# Substitutions in a minibinder against CSEP0067

The target is CSEP0067, a putative effector protein from Blumeria.

Target sequence: MRFYTVALLLQSVSFSVANLAHYQLSDIQDSQKRFSCYDQIFDYNGLRDDQQNAYARLRQDLLSEITIPEIEAKLGNLRYGSKVMYKSSVPNSRYYQFSTEGDGDSNYFYTYILIIDSHGHISAVLGRITTVQSVAPSLRISETFCTII

Starting binder sequence: MPGLSIEERYQAFAELMTRIFDENAGRDDVEEIVELNRDEIEAFRRANPDLELGLPFIKWLYRHYKALQ

In silico complex, binder last:
């Protein structure tokens, strides 16, 4: 009984914390996936090398896991109902993060984080902007999911 | 680094690199500075494998460091 009571309360509390299910689509083939990141479009041709490198590292146990609660914590700035993640078709799949080599201009440094499932399928792309504040060395990090298009 | 946010860990790296840049003030070749301090930089990267702390990021930090000199 106590477990079911806690589960109901957690569902109620999730209104104040984003629920990943509202931001997910059913998985499709990677070749059909497209993401919009800071007004740039990434399709599989643009993501293929990173996906292959990420999966190679996953098979060597060299990637950090990202948990569902950690993913949910990053949904707070999204418009409700934006689709940002493919739900893995792998039963009880875990998710892993792979940081791409970034690039910067005078004010901003851009990094893209590829999120893959246990079989290496692309689940999401997280954009990260690093900025220098006026008091150096002072950095701010802003992260947002890229949207599925 | 348990208990540190991603922002706090990036800040710690920026502070490490600022000290390294200060210690190498007679040099202006970032790749040389990175190689001369490779052990410290790689130790930080191994402790924070989820952060992108590669040469492009270090060069970006260096540009800002120089702008404040």
């Amino acid at each position: 009984m106590r477990f079911y009571t806690v589960a109901l309360l957690l569902q109620s509390v999730s209104f104040s914390v984003a629920n990943l299910a509202h931001y997910q689509l059913s998985d499709i083939q990677d070749s059909q996936k497209r993401f919009s990141c800071y007004d740039q479009i990434f399709d599989y041709n643009g993501l293929r090398d990173d996906q292959q490198n990420a999966y190679a590292r996953l098979r060597q146990d060299l990637l950090s896991e990202i948990t569902i609660p950690e993913i949910e914590a990053k949904l707070g700035n999204l418009r409700y109902g934006s689709k940002v993640m493919y739900k893995s078709s792998v039963p009880n799949s875990r998710y892993y993060q792979f940081s791409t080599e970034g690039d910067g201009d005078s004010n901003y440094f851009y990094t893209y984080i590829l999120i893959i499932d246990s079989h290496g399928h692309i689940s999401a792309v997280l954009g990260r902007i690093t900025t220098v504040q006026s008091v150096a060395p002072s950095l701010r990090i802003s992260e947002t999911f890229c949207t599925i298009i | 680094m348990p208990g540190l946010s991603i922002e706090e860990r990036y800040q710690a790296f920026a502070e490490l690199m600022t000290r390294i840049f200060d210690e190498n003030a007679g040099r202006d070749d970032v790749e040389e500075i990175v190689e001369l301090n490779r052990d410290e930089i790689e130790a930080f990267r191994r402790a924070n494998p989820d952060l992108e702390l590669g040469l492009p990021f270090i060069k970006w930090l260096y540009r800002h460091y120089k702008a404040l000199q």

All structures and binding changes here come from computer predictions rather than measurements.

Design 1. Q: What is the expected binding outcome of E52P in the starting binder? A: Probably improved binding. In a binder loop, E52 lies against target E101 and T111. Proline keeps both contacts and adds target S99. It also stiffens the loop and removes a negative charge beside target E101, either of which may help. This design becomes the incumbent, the best so far, on which further substitutions are made and judged.

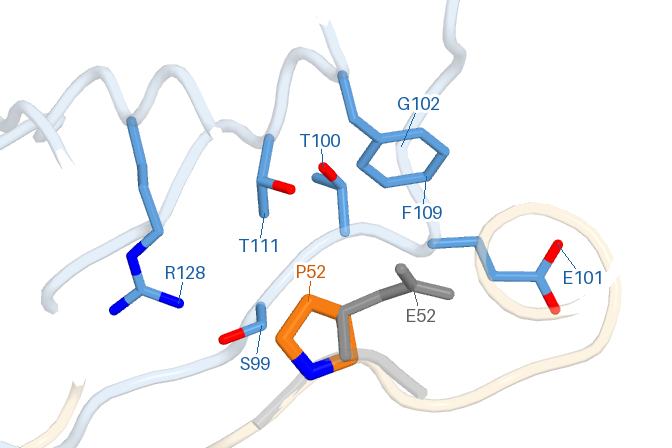
E52P is shown near target S99, E101 and T111, with the old side chain gray, the new one orange and target residues blue. The close-ups each come from a single predicted structure, whose polar contacts are dashed; the text counts only contacts that most of the models share.

Design 2. Q: Does Y10F+P52E+P56G reduce the binder's hold on the target? A: Yes, the predicted hold is greatly reduced. Without its hydroxyl, binder position 10 loses a hydrogen bond to target R128. Position 52 gives up target S99 and T111, while glycine at 56 leaves target E101 and only grazes F109. Any of these losses may contribute, and the incumbent stays.

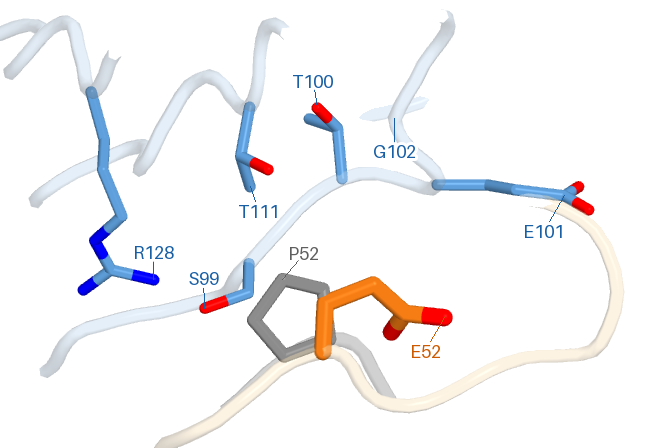
P52E is shown near target S99, E101 and T111.

Design 3. Q: With M17L in the binder, would the complex be more or less stable? A: About equally stable, as modelled. Neither side chain at this helix 1 position makes lasting contact with the target, which may explain the indifference. M17 is kept.

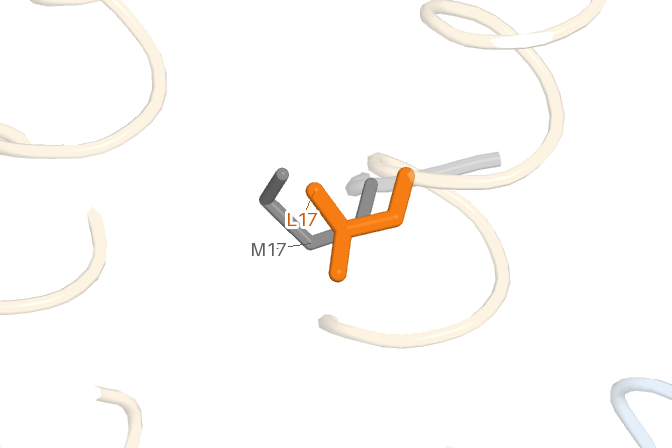
M17L is shown with no target residue close enough to draw.

Design 4. Q: Is it true that A14F would leave binding unaffected? A: No, binding is predicted to rise. Alanine in binder helix 1 touches only target L139, whereas the larger ring also reaches P137 and S138, plausibly burying more surface. Binder Y10 gains contact with target L139, although binder Q11 loses its hydrogen bond to the backbone of target P137. A14F is carried forward.

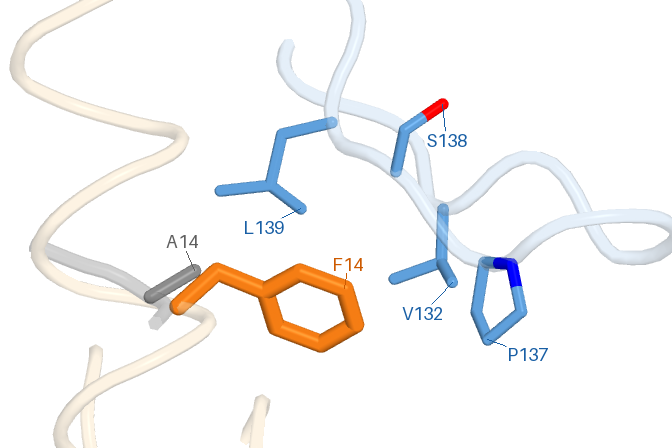
A14F is shown near target P137, S138 and L139.

Design 5. Q: How is Y10F+L61F+R63D expected to affect binding? A: Probably with a large drop. Binder position 10 loses both its hydrogen bond and its packing with target R128, and positions 61 and 63 in helix 3 lose their faint contacts. Elsewhere, contacts with target S138 and T130 disappear, as does a hydrogen bond to the backbone of target I141. Y10F is again a suspect, but is not isolated. The incumbent stands.

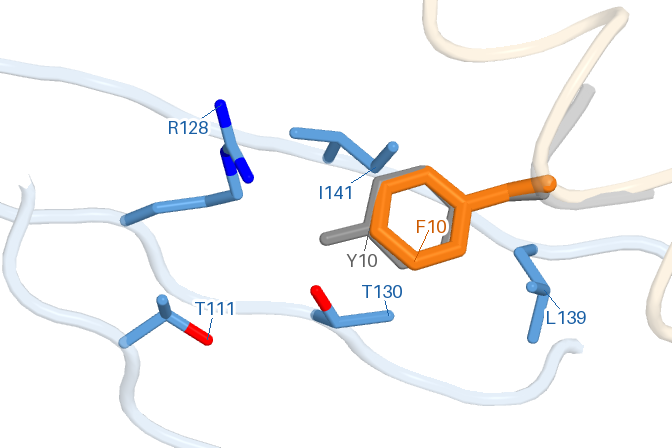
Y10F is shown near target R128, L139 and I141.

Design 6. Q: Does I6L+Q11N+K66R loosen the binder's hold? A: No, the modelled hold becomes firmer. In binder helix 1, L6 rests against target R128, which isoleucine only brushes. The shorter amide of N11 keeps the hydrogen bond to the backbone of target L139 and adds packing against that residue, as does binder L61. Position 66 has no stable contact before or after. Closer fit may explain the gain, though no single substitution can be credited. All three enter the incumbent.

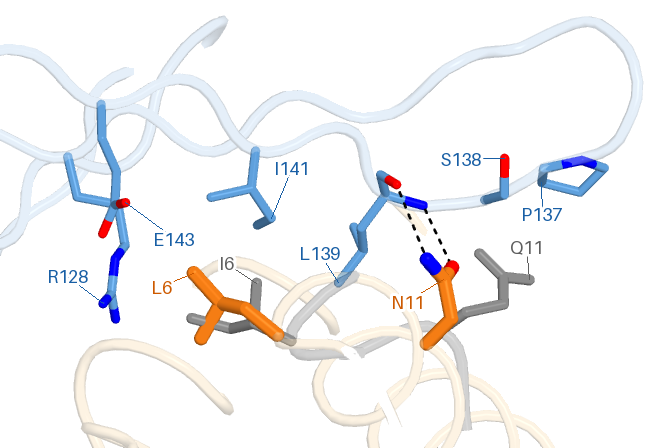
Q11N and I6L are shown near target R128, S138 and L139.

Design 7. Q: Would Y10W+N11V+D50L make the complex more or less stable? A: Far less stable, by prediction. Tryptophan loses the hydrogen bond to target R128, and nonpolar valine loses the one to target L139. In the binder loop, L50 meets target Q97, and its backbone hydrogen bond moves from target S99 to R128. Binder E7 and F14 also shed contacts. The disrupted polar pairings are a plausible cause, and the incumbent remains.

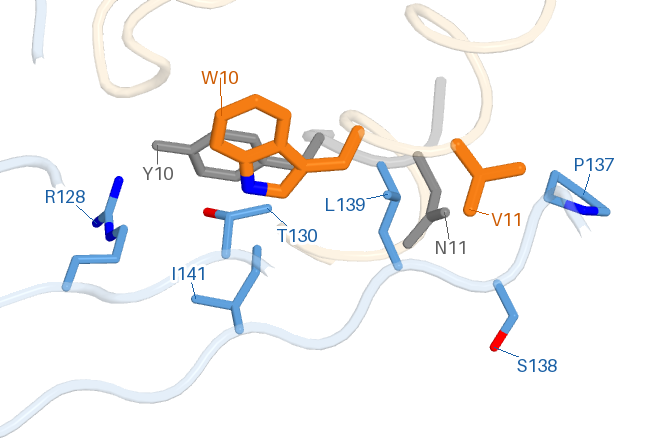
Y10W and N11V are shown near target R128, L139 and I141.

Design 8. Q: Would L68F leave binding unaffected? A: Yes, predicted binding is essentially unaffected. Near the end of binder helix 3, leucine touches target P137, and phenylalanine adds target V132 and S134. The contacts do not explain why the wider reach brings no benefit. L68 stays.

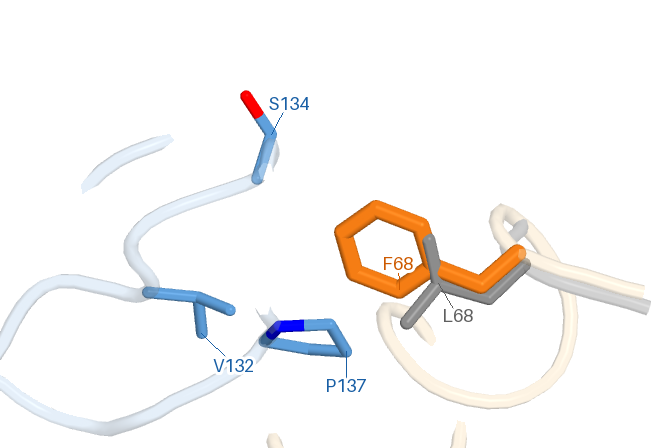
L68F is shown near target V132, S134 and P137.

Design 9. Q: What binding outcome is expected from N11F? A: Probably diminished binding. The ring still touches target S138 but loses the packing and backbone hydrogen bond with target L139. Binder E7, L61 and L68 lose contacts too. Both glutamine and asparagine make that bond, suggesting that this target strand suits an amide partner. N11 is retained.

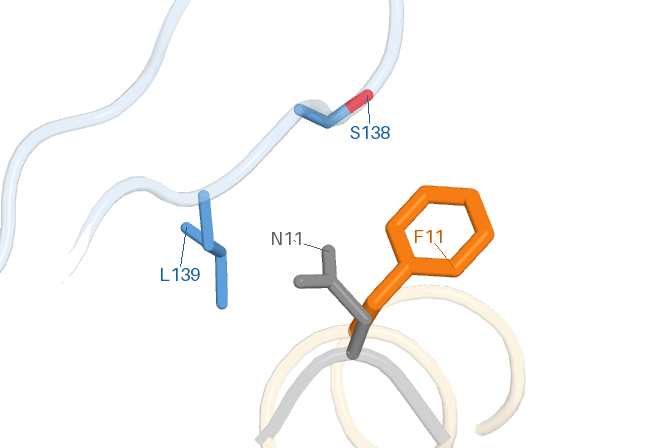
N11F is shown near target S138 and L139.

Design 10. Q: Does F14M weaken the binder's hold? A: No, the computed hold is about the same. Methionine keeps target S138 and L139 but misses P137. Binder W60 gains contact with target L139 as binder Y10 loses it, so the changes may balance. The incumbent keeps F14.

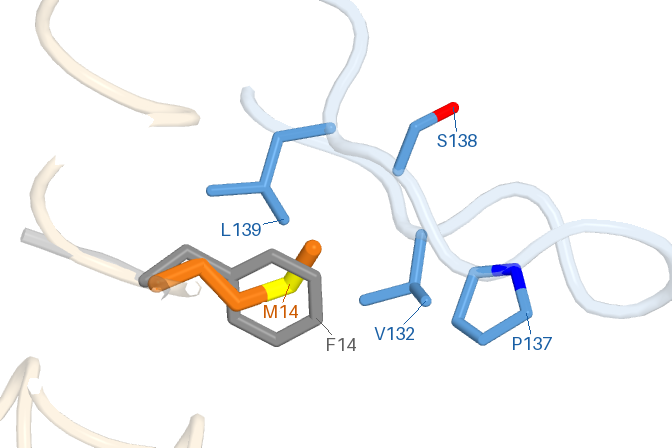
F14M is shown near target P137, S138 and L139.

Design 11. Q: If P52V goes into the binder, is the complex more or less stable? A: Less stable, as predicted. Valine keeps target E101 and T111 but loses S99, and the backbone of binder D50 no longer bonds to that serine. Since neutral valine and charged glutamate both trail proline, its rigid ring and contact with target S99 seem a better explanation than charge alone. P52 stays.

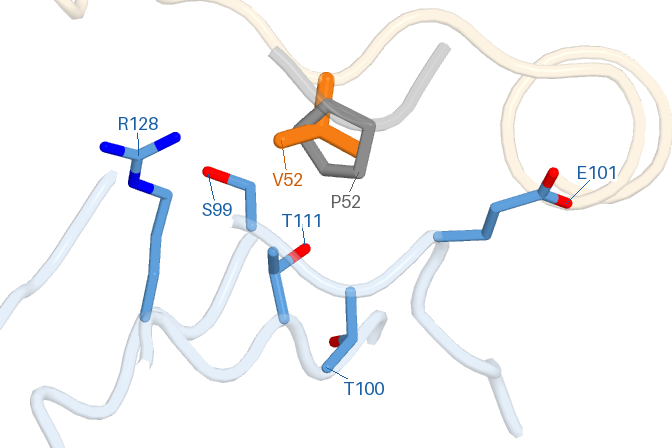
P52V is shown near target S99, E101 and T111.

Design 12. Q: Is it true that L51I leaves binding as it is? A: Yes, essentially no change is predicted. This binder loop leucine only skims target R128, and isoleucine makes no persistent contact, so little seems to be at stake. L51 is kept.

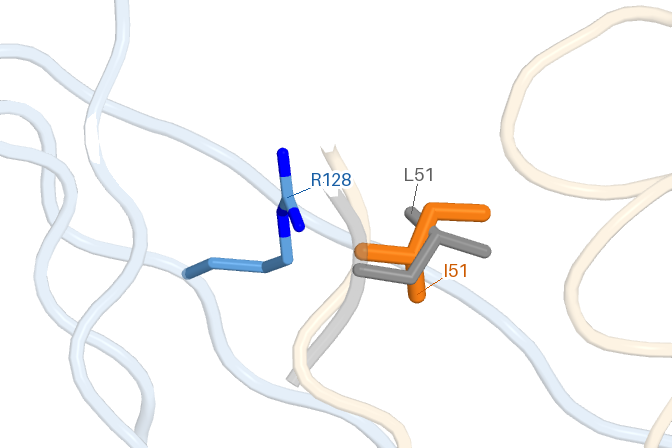
L51I is shown near target R128.

Design 13. Q: What is the expected effect of R63K? A: Probably unchanged binding. Arginine in binder helix 3 lightly brushes target loop residues G104 and D105. Lysine keeps the positive charge and drops these apparently dispensable contacts. R63 remains.

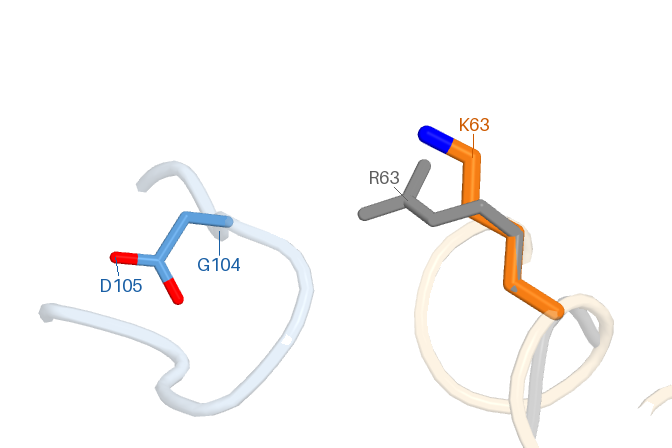
R63K is shown near target G104 and D105.

Design 14. Q: Does F14A reduce how well the binder holds on? A: No, the predicted hold is essentially unaffected. Alanine retains only target L139. Binder E7 loses its hydrogen bond to target I141 and binder L68 leaves target P137, while binder W60 gains target L139. The contacts do not readily reconcile this with design 4, though the substitutions adopted since may make the ring less important. F14 stays.

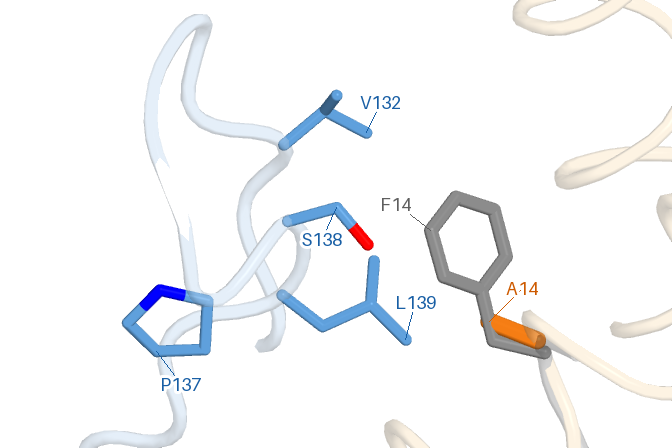
F14A is shown near target P137, S138 and L139.

Design 15. Q: Would the complex be more or less stable with L61I? A: About equally stable, as computed. This binder helix 3 position loses contact with target L139, but neighbouring W60 picks it up, perhaps compensating. The incumbent keeps L61.

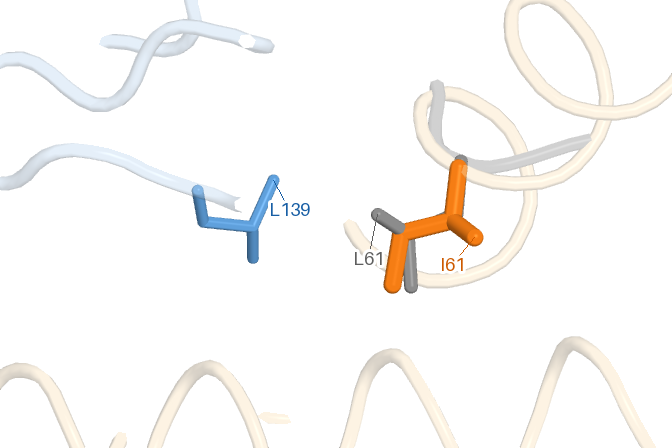
L61I is shown near target L139.

Design 16. Q: Is binding unaffected by F14L? A: Yes, it is expected to stay much the same. Like methionine, leucine covers target S138 and L139 without P137, and binder W60 again reaches target L139. Position 14 appears tolerant in this background, and the incumbent is unchanged.

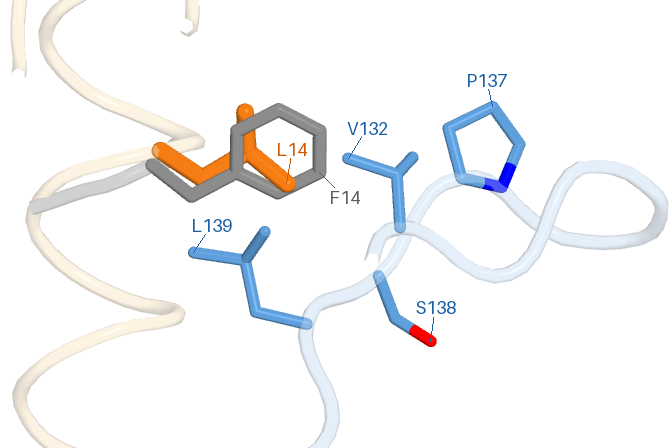
F14L is shown near target P137, S138 and L139.

The best overall is design 6, which carries I6L+Q11N+A14F+E52P+K66R. It is predicted to bind far better than the starting binder, with a confidently modelled interface.

Final binder sequence: MPGLSLEERYNAFFELMTRIFDENAGRDDVEEIVELNRDEIEAFRRANPDLPLGLPFIKWLYRHYRALQ

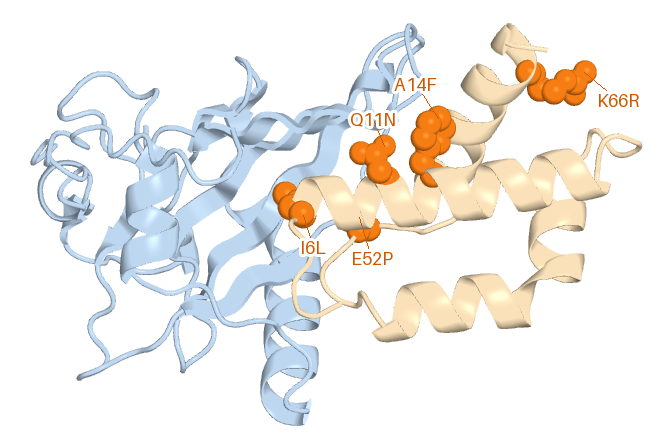
The final complex is shown with the target pale blue, the binder pale orange and side chains that differ from the start as orange spheres.

The predictions favor a binder whose helix 1 combines hydrogen bonds with nonpolar packing along the target's strands. That means tyrosine at 10 to bond with target R128, and an amide at 11 for the backbone of target L139. Alongside them, binder E7 bonds to the backbone of target I141, and binder L6 lies against target R128. Binder position 14 covers target L139, and in the final background phenylalanine, methionine, leucine and alanine serve about equally.

In the binder loop, the predictions favor proline at 52, against target S99, E101 and T111. In helix 3, binder P56, F57 and W60 supply rings around target F109, while binder W60 and H64 bond to the backbone of the adjacent target loop. None of these four is varied alone, so their importance is inferred from contacts.

Conservative substitutions at binder positions 17, 51, 61 and 63, or a larger ring at 68, offer no predicted gain. The choices to avoid are phenylalanine at 11 and valine or glutamate at 52. Replacing binder Y10 also looks risky: every design that does so fares far worse, although each carries other substitutions as well.